Substitutions in a nanobody against [Ribosomal protein bS18]-alanine N-acetyltransferase

The target is [Ribosomal protein bS18]-alanine N-acetyltransferase from Acidobacteriota, possibly a single domain of it.

Target sequence: MRPSDLDEVLAIEEASFSVPWSRESFLFELQANPYARNFVMRRGGSVVAFACVWVVDDELKINNIAVGAAVRRKGHGSALLRWILDYGRSVQCTEATLEVRPSNRSARALYAAFGFEVVGRRKGYYRDTHEDAILMAVDL

Starting nanobody, numbered sequentially along the chain: EVQLVESGGGLVQAGGSLGLSCSASGLTFSTYSMGWYRQAPGKQREFVARIRIFGSTNYADTVKGRFTISRDNAKNTVYLQMNSLKPEDTAVYYCSSSDFDLNRYWGQGTLVTVSS

Co-folded model of the target and the binder:
Amino acid sequence: MRPSDLDEVLAIEEASFSVPWSRESFLFELQANPYARNFVMRRGGSVVAFACVWVVDDELKINNIAVGAAVRRKGHGSALLRWILDYGRSVQCTEATLEVRPSNRSARALYAAFGFEVVGRRKGYYRDTHEDAILMAVDL
Amino acid sequence: EVQLVESGGGLVQAGGSLGLSCSASGLTFSTYSMGWYRQAPGKQREFVARIRIFGSTNYADTVKGRFTISRDNAKNTVYLQMNSLKPEDTAVYYCSSSDFDLNRYWGQGTLVTVSS
Repeated sequence: MRPSDLDEVLAIEEASFSVPWSRESFLFELQANPYARNFVMRRGGSVVAFACVWVVDDELKINNIAVGAAVRRKGHGSALLRWILDYGRSVQCTEATLEVRPSNRSARALYAAFGFEVVGRRKGYYRDTHEDAILMAVDL
Repeated sequence: EVQLVESGGGLVQAGGSLGLSCSASGLTFSTYSMGWYRQAPGKQREFVARIRIFGSTNYADTVKGRFTISRDNAKNTVYLQMNSLKPEDTAVYYCSSSDFDLNRYWGQGTLVTVSS
């Protein structure tokens, strides 16, 4: 991911989430956060998916991941997630973790298919719905 | 403040067995993933074993089938049973805990020496 990708990334972000990250948040991850690793998936020169992750010690945390609405259910989410987990293994991570809404059943099913297990909850984590976050982890 | 205290290290002959324990304080133990890492002289610290809050476990390939991690939430304690020990298992063994914001806590370590 580069700063020049952010118009396309923000379009996906804003269409995907009720409380989207700001442009400034993406710029911080790209330019100022030494733990951040940020990726785009392209199709025909266009950004169709993105991910923002942290690598800290031997742990990979997936902080943000989204697939453009026009390309959902075409395997792009699975392909991106597989690539991220393989990246984590290549940099000696032993675990990947994430947060997900209980109401996001399609994301939870995708994560379970990759071996993610529920490992906790954060009460009232999502400000818009007051849903808890489900915390999930997989061994790498 | 979080404190992790390892015990049970010592000298053991190759082929022998040794049990390590780690007592945790200053955290809600039942909500933490617990693990063991080790560092041999002149080597980087390496992952040995992990146990999660619902009991799922993972092991480094070098110890699979020989080591068993377990936890007792009532005693705030995580254990590492080490069987069929090899000289290559000689290291300082560290207890670790991890929260979901990637905050990592470490014990002081306990030395395990495996003699041939």

The structures and the binding effects described here are plausible, but all are computed and none is measured.

What happens when the starting design, the first template, takes T31D + I53L? T31 is in CDR1 and has no steady contact with the target. I53 is in CDR2 and packs against the target's V119.

The predicted effect is positive, and plainly so, so this double mutant becomes the template. The contacts don't explain why. D31 still touches nothing steadily, and L53 makes only slight contact with the target's V119. Nearby, the binder's F54 trades the target's V118 for G120. Because the two substitutions arrive together, neither can be credited on its own.

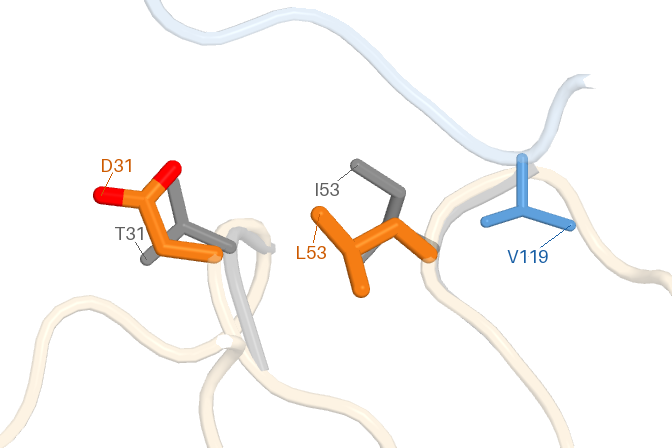
Close-up of I53L and T31D near the target's V119, with the old side chains in gray, the new ones in orange and the target in blue. Only one of the repeated predictions is pictured each time, with dashes for its possible hydrogen bonds; some don't hold up in repeat predictions, and the text doesn't count them.

What if the template takes F54P + L102Y? F54, in CDR2, packs on the target's V119 and G120. L102, in CDR3, lies against the target's V56, E59 and K61.

This mutant is less likely to bind, by the model, and the template stays as it was. P54 has no steady contact. Y102 keeps E59 and K61 and gains an H-bond to the target's E99, but loses V56. The binder's S98 also loses its H-bond to E59. A likely reason is that proline offers much less nonpolar surface than phenylalanine, though the pair can't show how much of the loss belongs to each substitution.

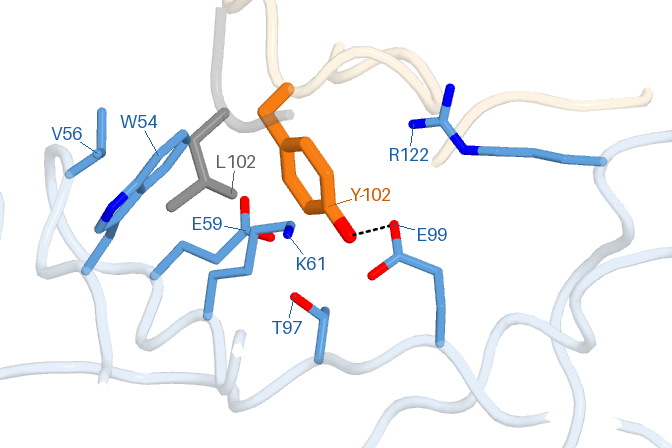
Close-up of L102Y with the target's W54, V56, E59, K61, T97, E99 and R122.

And F54W + S98V? The first swaps one aromatic side chain for a larger one at the CDR2 position that packs on the target's V119 and G120. The second replaces a CDR3 serine that H-bonds to the target's E59.

Predicted affinity is much lower, so the template doesn't change. The model doesn't settle on a reliable placement for this mutant, which leaves no new contacts to read. One possible factor is that valine's side chain can't form the H-bond that S98 gives to E59. Whether the bulkier W54 also hurts is left open, since the two changes come together.

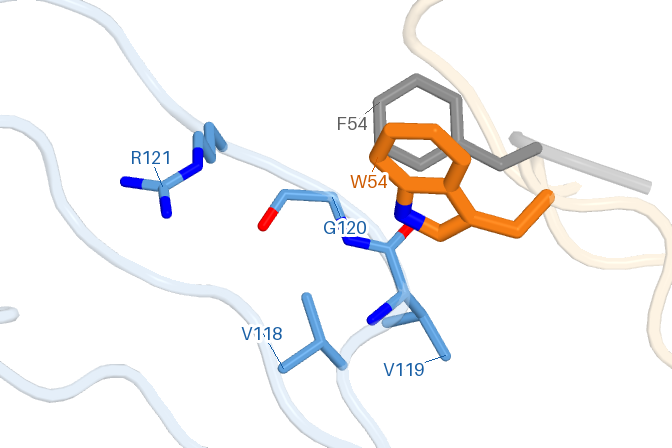
Close-up of F54W with the target's V118, V119, G120 and R121.

Can R50 be replaced by proline, as R50P? This CDR2 arginine forms salt bridges with the target's D58 and E95, H-bonds to T94 and packs on E95.

The substitution is predicted to impair binding severely, and the template is kept. With P50 the modelled complex is too uncertain to yield contacts. The probable reason is charge: proline has none to offer the target's two acidic residues.

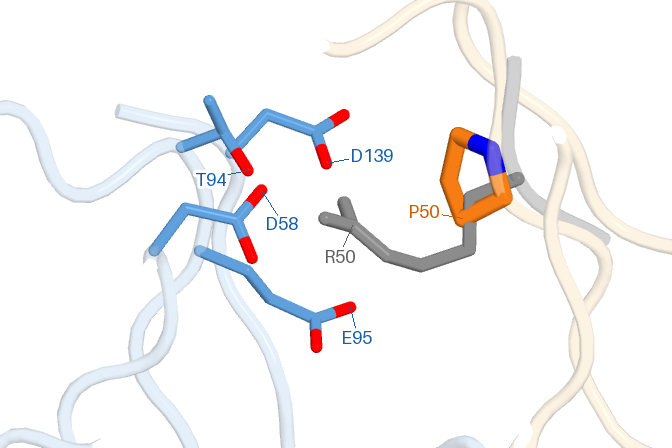
Close-up of R50P laid onto the earlier design's pose, with the target's D58, T94, E95 and D139.

How does N58S fare? N58 sits in CDR2, where it H-bonds to the target's D139 and also packs against it.

The modelled interaction gets much stronger, and this mutant is the new template. S58 keeps the H-bond to D139 but gives up the packing. Around it, the binder's L53 now packs on the target's G120, and F54 picks up V118 and R121, while F100 lets go of V119. Perhaps the smaller serine lets the rest of CDR2 settle closer to the target while still satisfying D139.

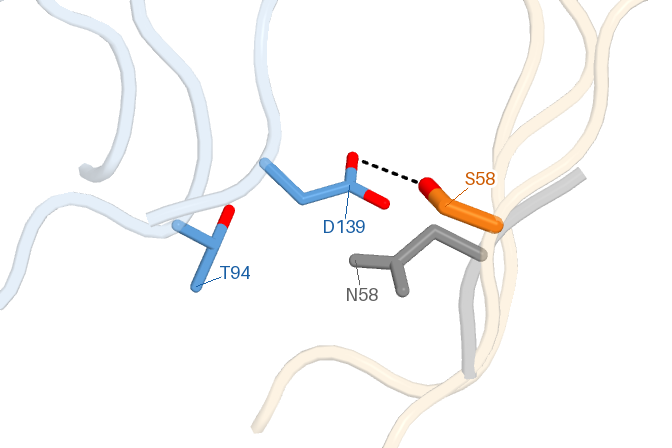
Close-up of N58S with the target's T94 and D139.

Would a polar but uncharged side chain serve at position 50, as in R50Q? In the new template, R50 still pairs with the target's D58 and E95, H-bonds to T94 and packs on E95.

By the model, this mutant is far less likely to bind, and the template holds. No dependable pose emerges for Q50. Glutamine can still form H-bonds, but it lacks the positive charge, which again looks like the feature these acidic neighbors call for.

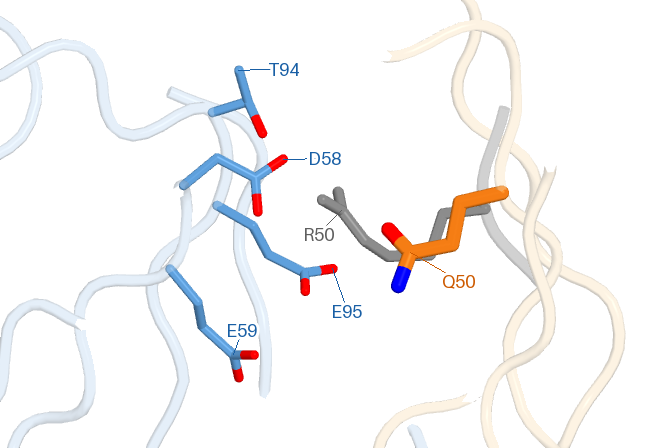
Close-up of R50Q with the target's D58, E59, T94 and E95.

What does L102A do, with L102 packing in CDR3 on the target's V56, E59 and K61?

Predicted affinity is lower, a plain loss rather than a drastic one, and the template remains. A102 reaches the target's W54 and V56 but no longer covers E59 or K61. Elsewhere, the binder's R50 gains a salt bridge with the target's D139, while R104 gives up its salt bridge with D57 and merely packs on it. Alanine's smaller nonpolar surface probably accounts for at least part of the drop.

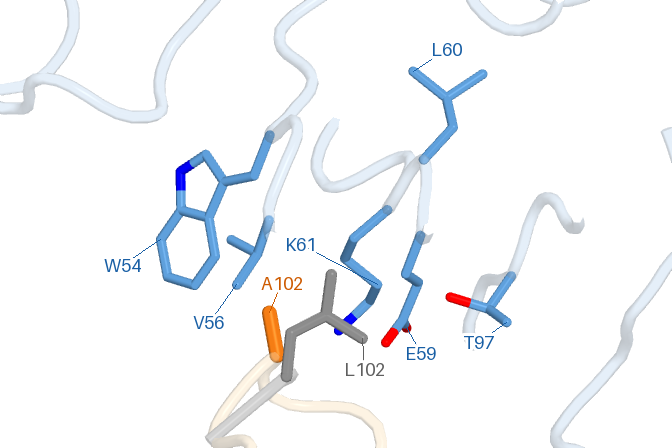
Close-up of L102A with the target's W54, V56, E59, L60, K61 and T97.

Then what about a larger side chain there, L102Y on its own? It replaces the same leucine, with its packing on the target's V56, E59 and K61.

The predicted effect is strongly negative, so the template is unchanged. On paper Y102 does well: it keeps all three neighbors, adds packing on the target's W54 and gains an H-bond to T97. Meanwhile the binder's F100 loses R121, and D101 loses its salt bridge with K61, though it also moves away from the like charge of E99. Tyrosine's bulk may be displacing its CDR3 neighbors, so extra contacts at one residue don't guarantee a better predicted interface.

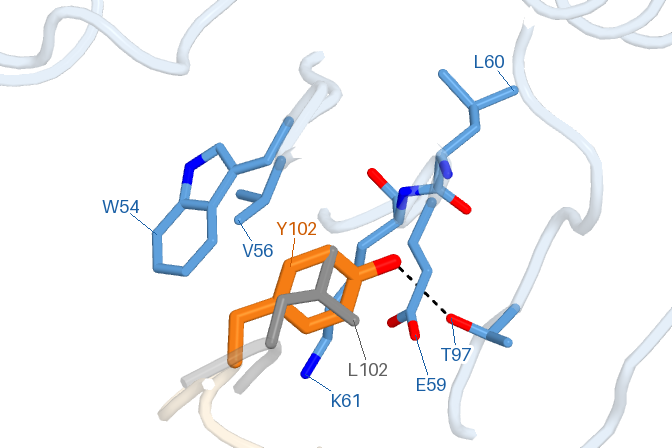
Close-up of L102Y with the target's W54, V56, E59, L60, K61 and T97.

Can valine stand in for two phenylalanines at once, as F54V + F100V? F54 packs on the target's V118, V119, G120 and R121 and shares a backbone-to-backbone H-bond with V119. F100, in CDR3, packs on the target's R121, R122 and L135, and its backbone H-bonds to K61.

The modelled interaction becomes far weaker, and the template is retained. V54 packs only on V119, without the backbone H-bond. V100 keeps its backbone H-bond to K61 and its packing on R122 and L135, but loses R121. Valine is smaller and not aromatic, so it likely covers too little of the target here. The pair doesn't reveal which loss matters more.

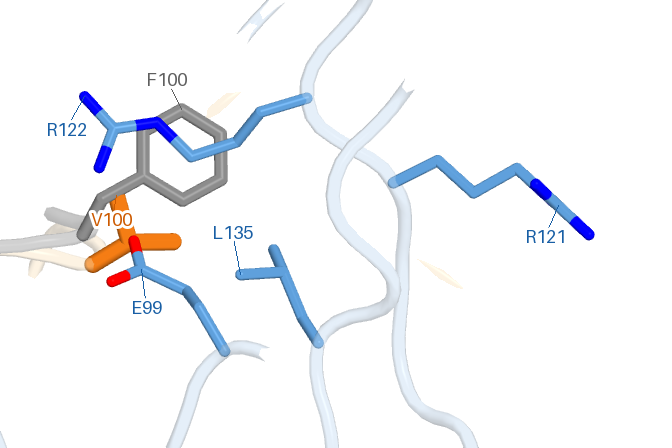
Close-up of F100V with the target's E99, R121, R122 and L135.

What does L53T change? In the template, L53 in CDR2 packs on the target's G120 and shares a backbone-to-backbone H-bond with V119.

This one is predicted to impair binding plainly, and the template carries on. T53 only grazes V119 and G120, and the H-bond is gone. The binder's F54 also loses the target's V118, and F100 loses R121. Threonine is smaller and more polar than leucine, which probably suits this nonpolar stretch less well.

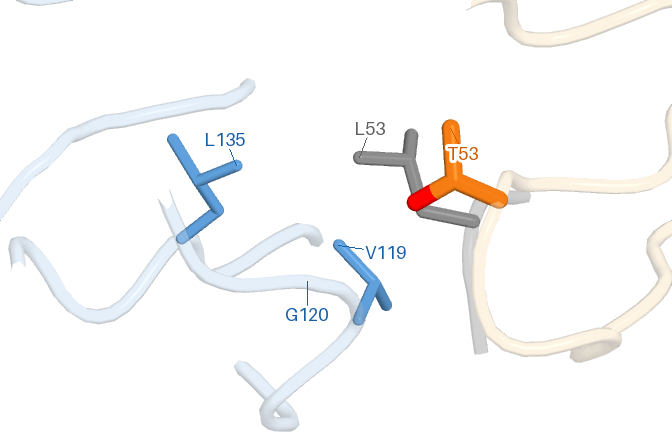
Close-up of L53T with the target's V119, G120 and L135.

Does a charged side chain work at position 54, in F54K + F100V? As before, F54 covers the target's V118, V119, G120 and R121 and has its backbone H-bond with V119, while F100 packs on R121, R122 and L135 and H-bonds through its backbone to K61.

By the model, binding is much less likely, and the template stands. K54 finds no steady contact, and V100 is left with L135 alone. The binder's R52 loses its packing on the target's V119 and A137, even though R50 gains a salt bridge with D139 and S58 packs there too. Lysine's positive charge is a poor match for the target's valines and for R121, a likely factor, though F100V comes along with it.

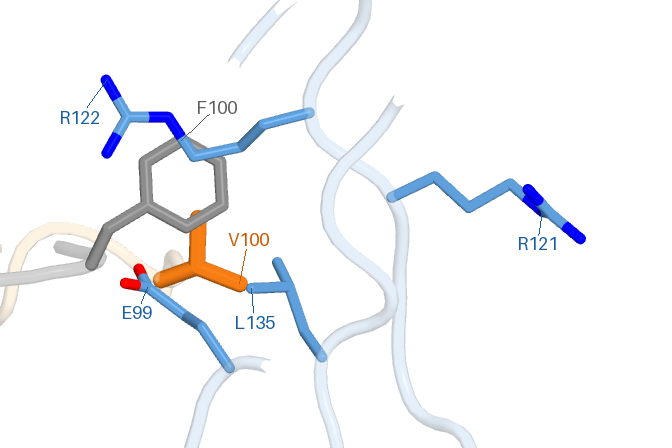
Close-up of F100V with the target's E99, R121, R122 and L135.

What of L102H, which puts a polar ring where L102 packs on the target's V56, E59 and K61?

Predicted affinity falls sharply, and the template is not replaced. H102 H-bonds to E59 and packs on K61, but V56 is lost. The binder's R50 gains a salt bridge with the target's D139. Against that, L53 lets go of G120, and F54 loses both R121 and its backbone H-bond with V119. Histidine is more polar than leucine, so a new H-bond may not repay the lost nonpolar contact.

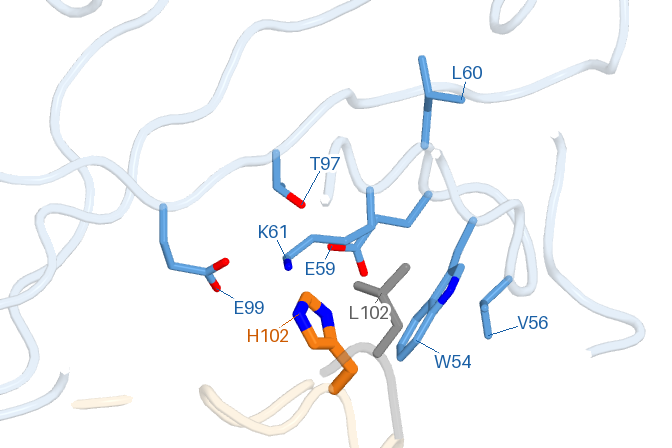
Close-up of L102H with the target's W54, V56, E59, L60, K61, T97 and E99.

How much does the template lean on the side chains removed by R52G + S98G? R52, in CDR2, forms salt bridges with the target's E95 and D139 and packs on V119 and A137. S98, in CDR3, H-bonds to E59.

The predicted effect is heavily negative, and the template stays in place. The model gives no trustworthy pose, so nothing can be said of new contacts. Glycine has no side chain to supply either the charge or the H-bond, which fits the result, but the two losses can't be separated.

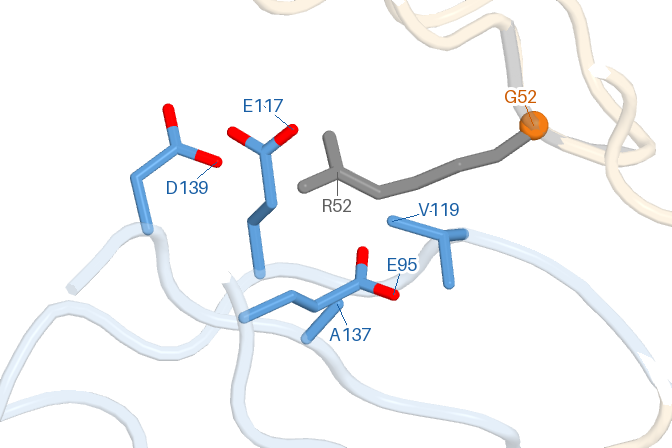
Close-up of R52G laid onto the earlier design's pose, with the target's E95, E117, V119, A137 and D139.

Is a negative charge tolerated in place of the same CDR3 leucine, as L102E? L102 still rests on the target's V56, E59 and K61.

Binding is predicted to suffer badly, so the template is kept. E102 has no reliably modelled position. The target's K61 might have welcomed an acidic partner, but E59 carries the same charge as the newcomer, and repulsion there is a plausible cause.

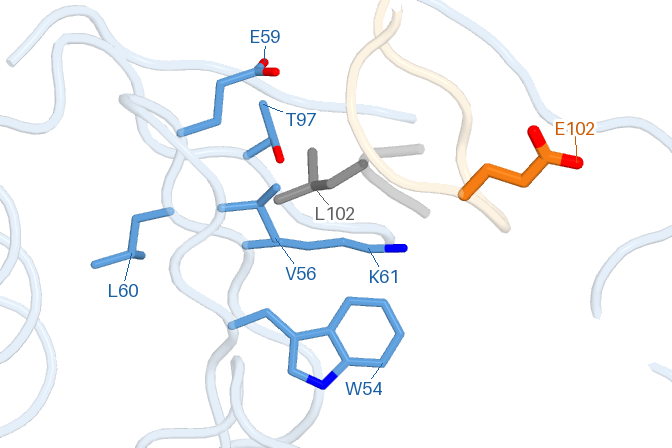
Close-up of L102E laid onto the earlier design's pose, with the target's W54, V56, E59, L60, K61 and T97.

And can a small polar side chain take over from R50, as R50S? The arginine's contacts are its salt bridges with the target's D58 and E95, its H-bond to T94 and its packing on E95.

The modelled interaction is far weaker, and the template is left as it was. Once more the pose is too uncertain to describe. Serine is both shorter and uncharged, so the likely reason is the one that fits proline and glutamine as well: the positive charge is missing.

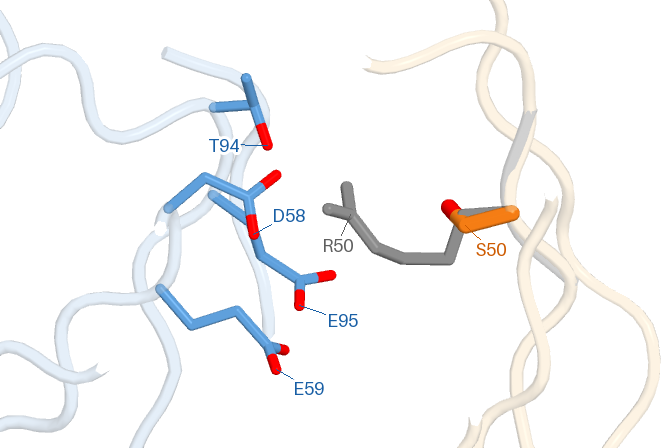
Close-up of R50S laid onto the earlier design's pose, with the target's D58, E59, T94 and E95.

Which design comes out on top? It is the N58S mutant, which also carries T31D and I53L, and its predicted affinity is far higher than that of the starting nanobody.

Best design: EVQLVESGGGLVQAGGSLGLSCSASGLTFSDYSMGWYRQAPGKQREFVARIRLFGSTSYADTVKGRFTISRDNAKNTVYLQMNSLKPEDTAVYYCSSSDFDLNRYWGQGTLVTVSS

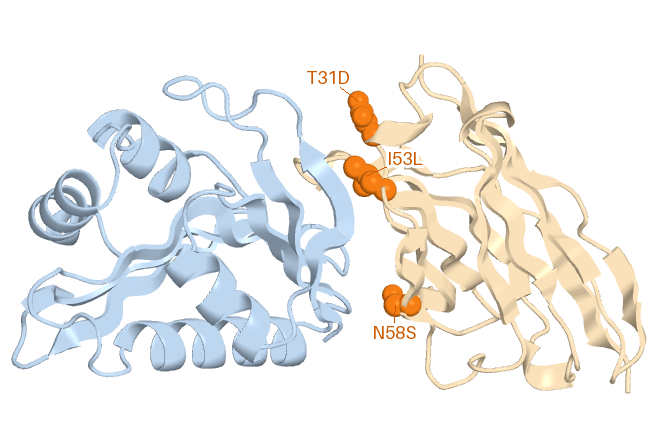
The whole final complex, with the target in pale blue, the binder in pale orange and the side chains that differ from the start as orange spheres.

What, then, does this target want from a binder? The predictions favor a positive charge facing its acidic residues D58, E95 and D139. Arginine at position 50 is the clearest case, since proline, glutamine and serine all fail there by a wide margin. R52 seems to play a similar part, though it is only tested alongside S98. At position 58, a small side chain that can H-bond to D139 is favored over the larger asparagine.

Against the target's V118, V119 and G120, the predictions favor nonpolar side chains: leucine rather than threonine at position 53, and phenylalanine at 54. Proline, tryptophan, valine and lysine at 54 all appear in weaker mutants, but always with a second substitution, so that lesson is tentative. The same doubt covers F100, whose valine versions are tried only together with changes at 54, and S98, whose H-bond to E59 looks useful but is never tested alone.

Position 102 favors a mid-sized nonpolar side chain over V56, E59 and K61. Alanine is predicted to be worse, and tyrosine, histidine and glutamate much worse. What to avoid, then, is losing the charge at 50, putting a polar, charged or oversized side chain at 102, and judging a substitution only by the contacts it adds.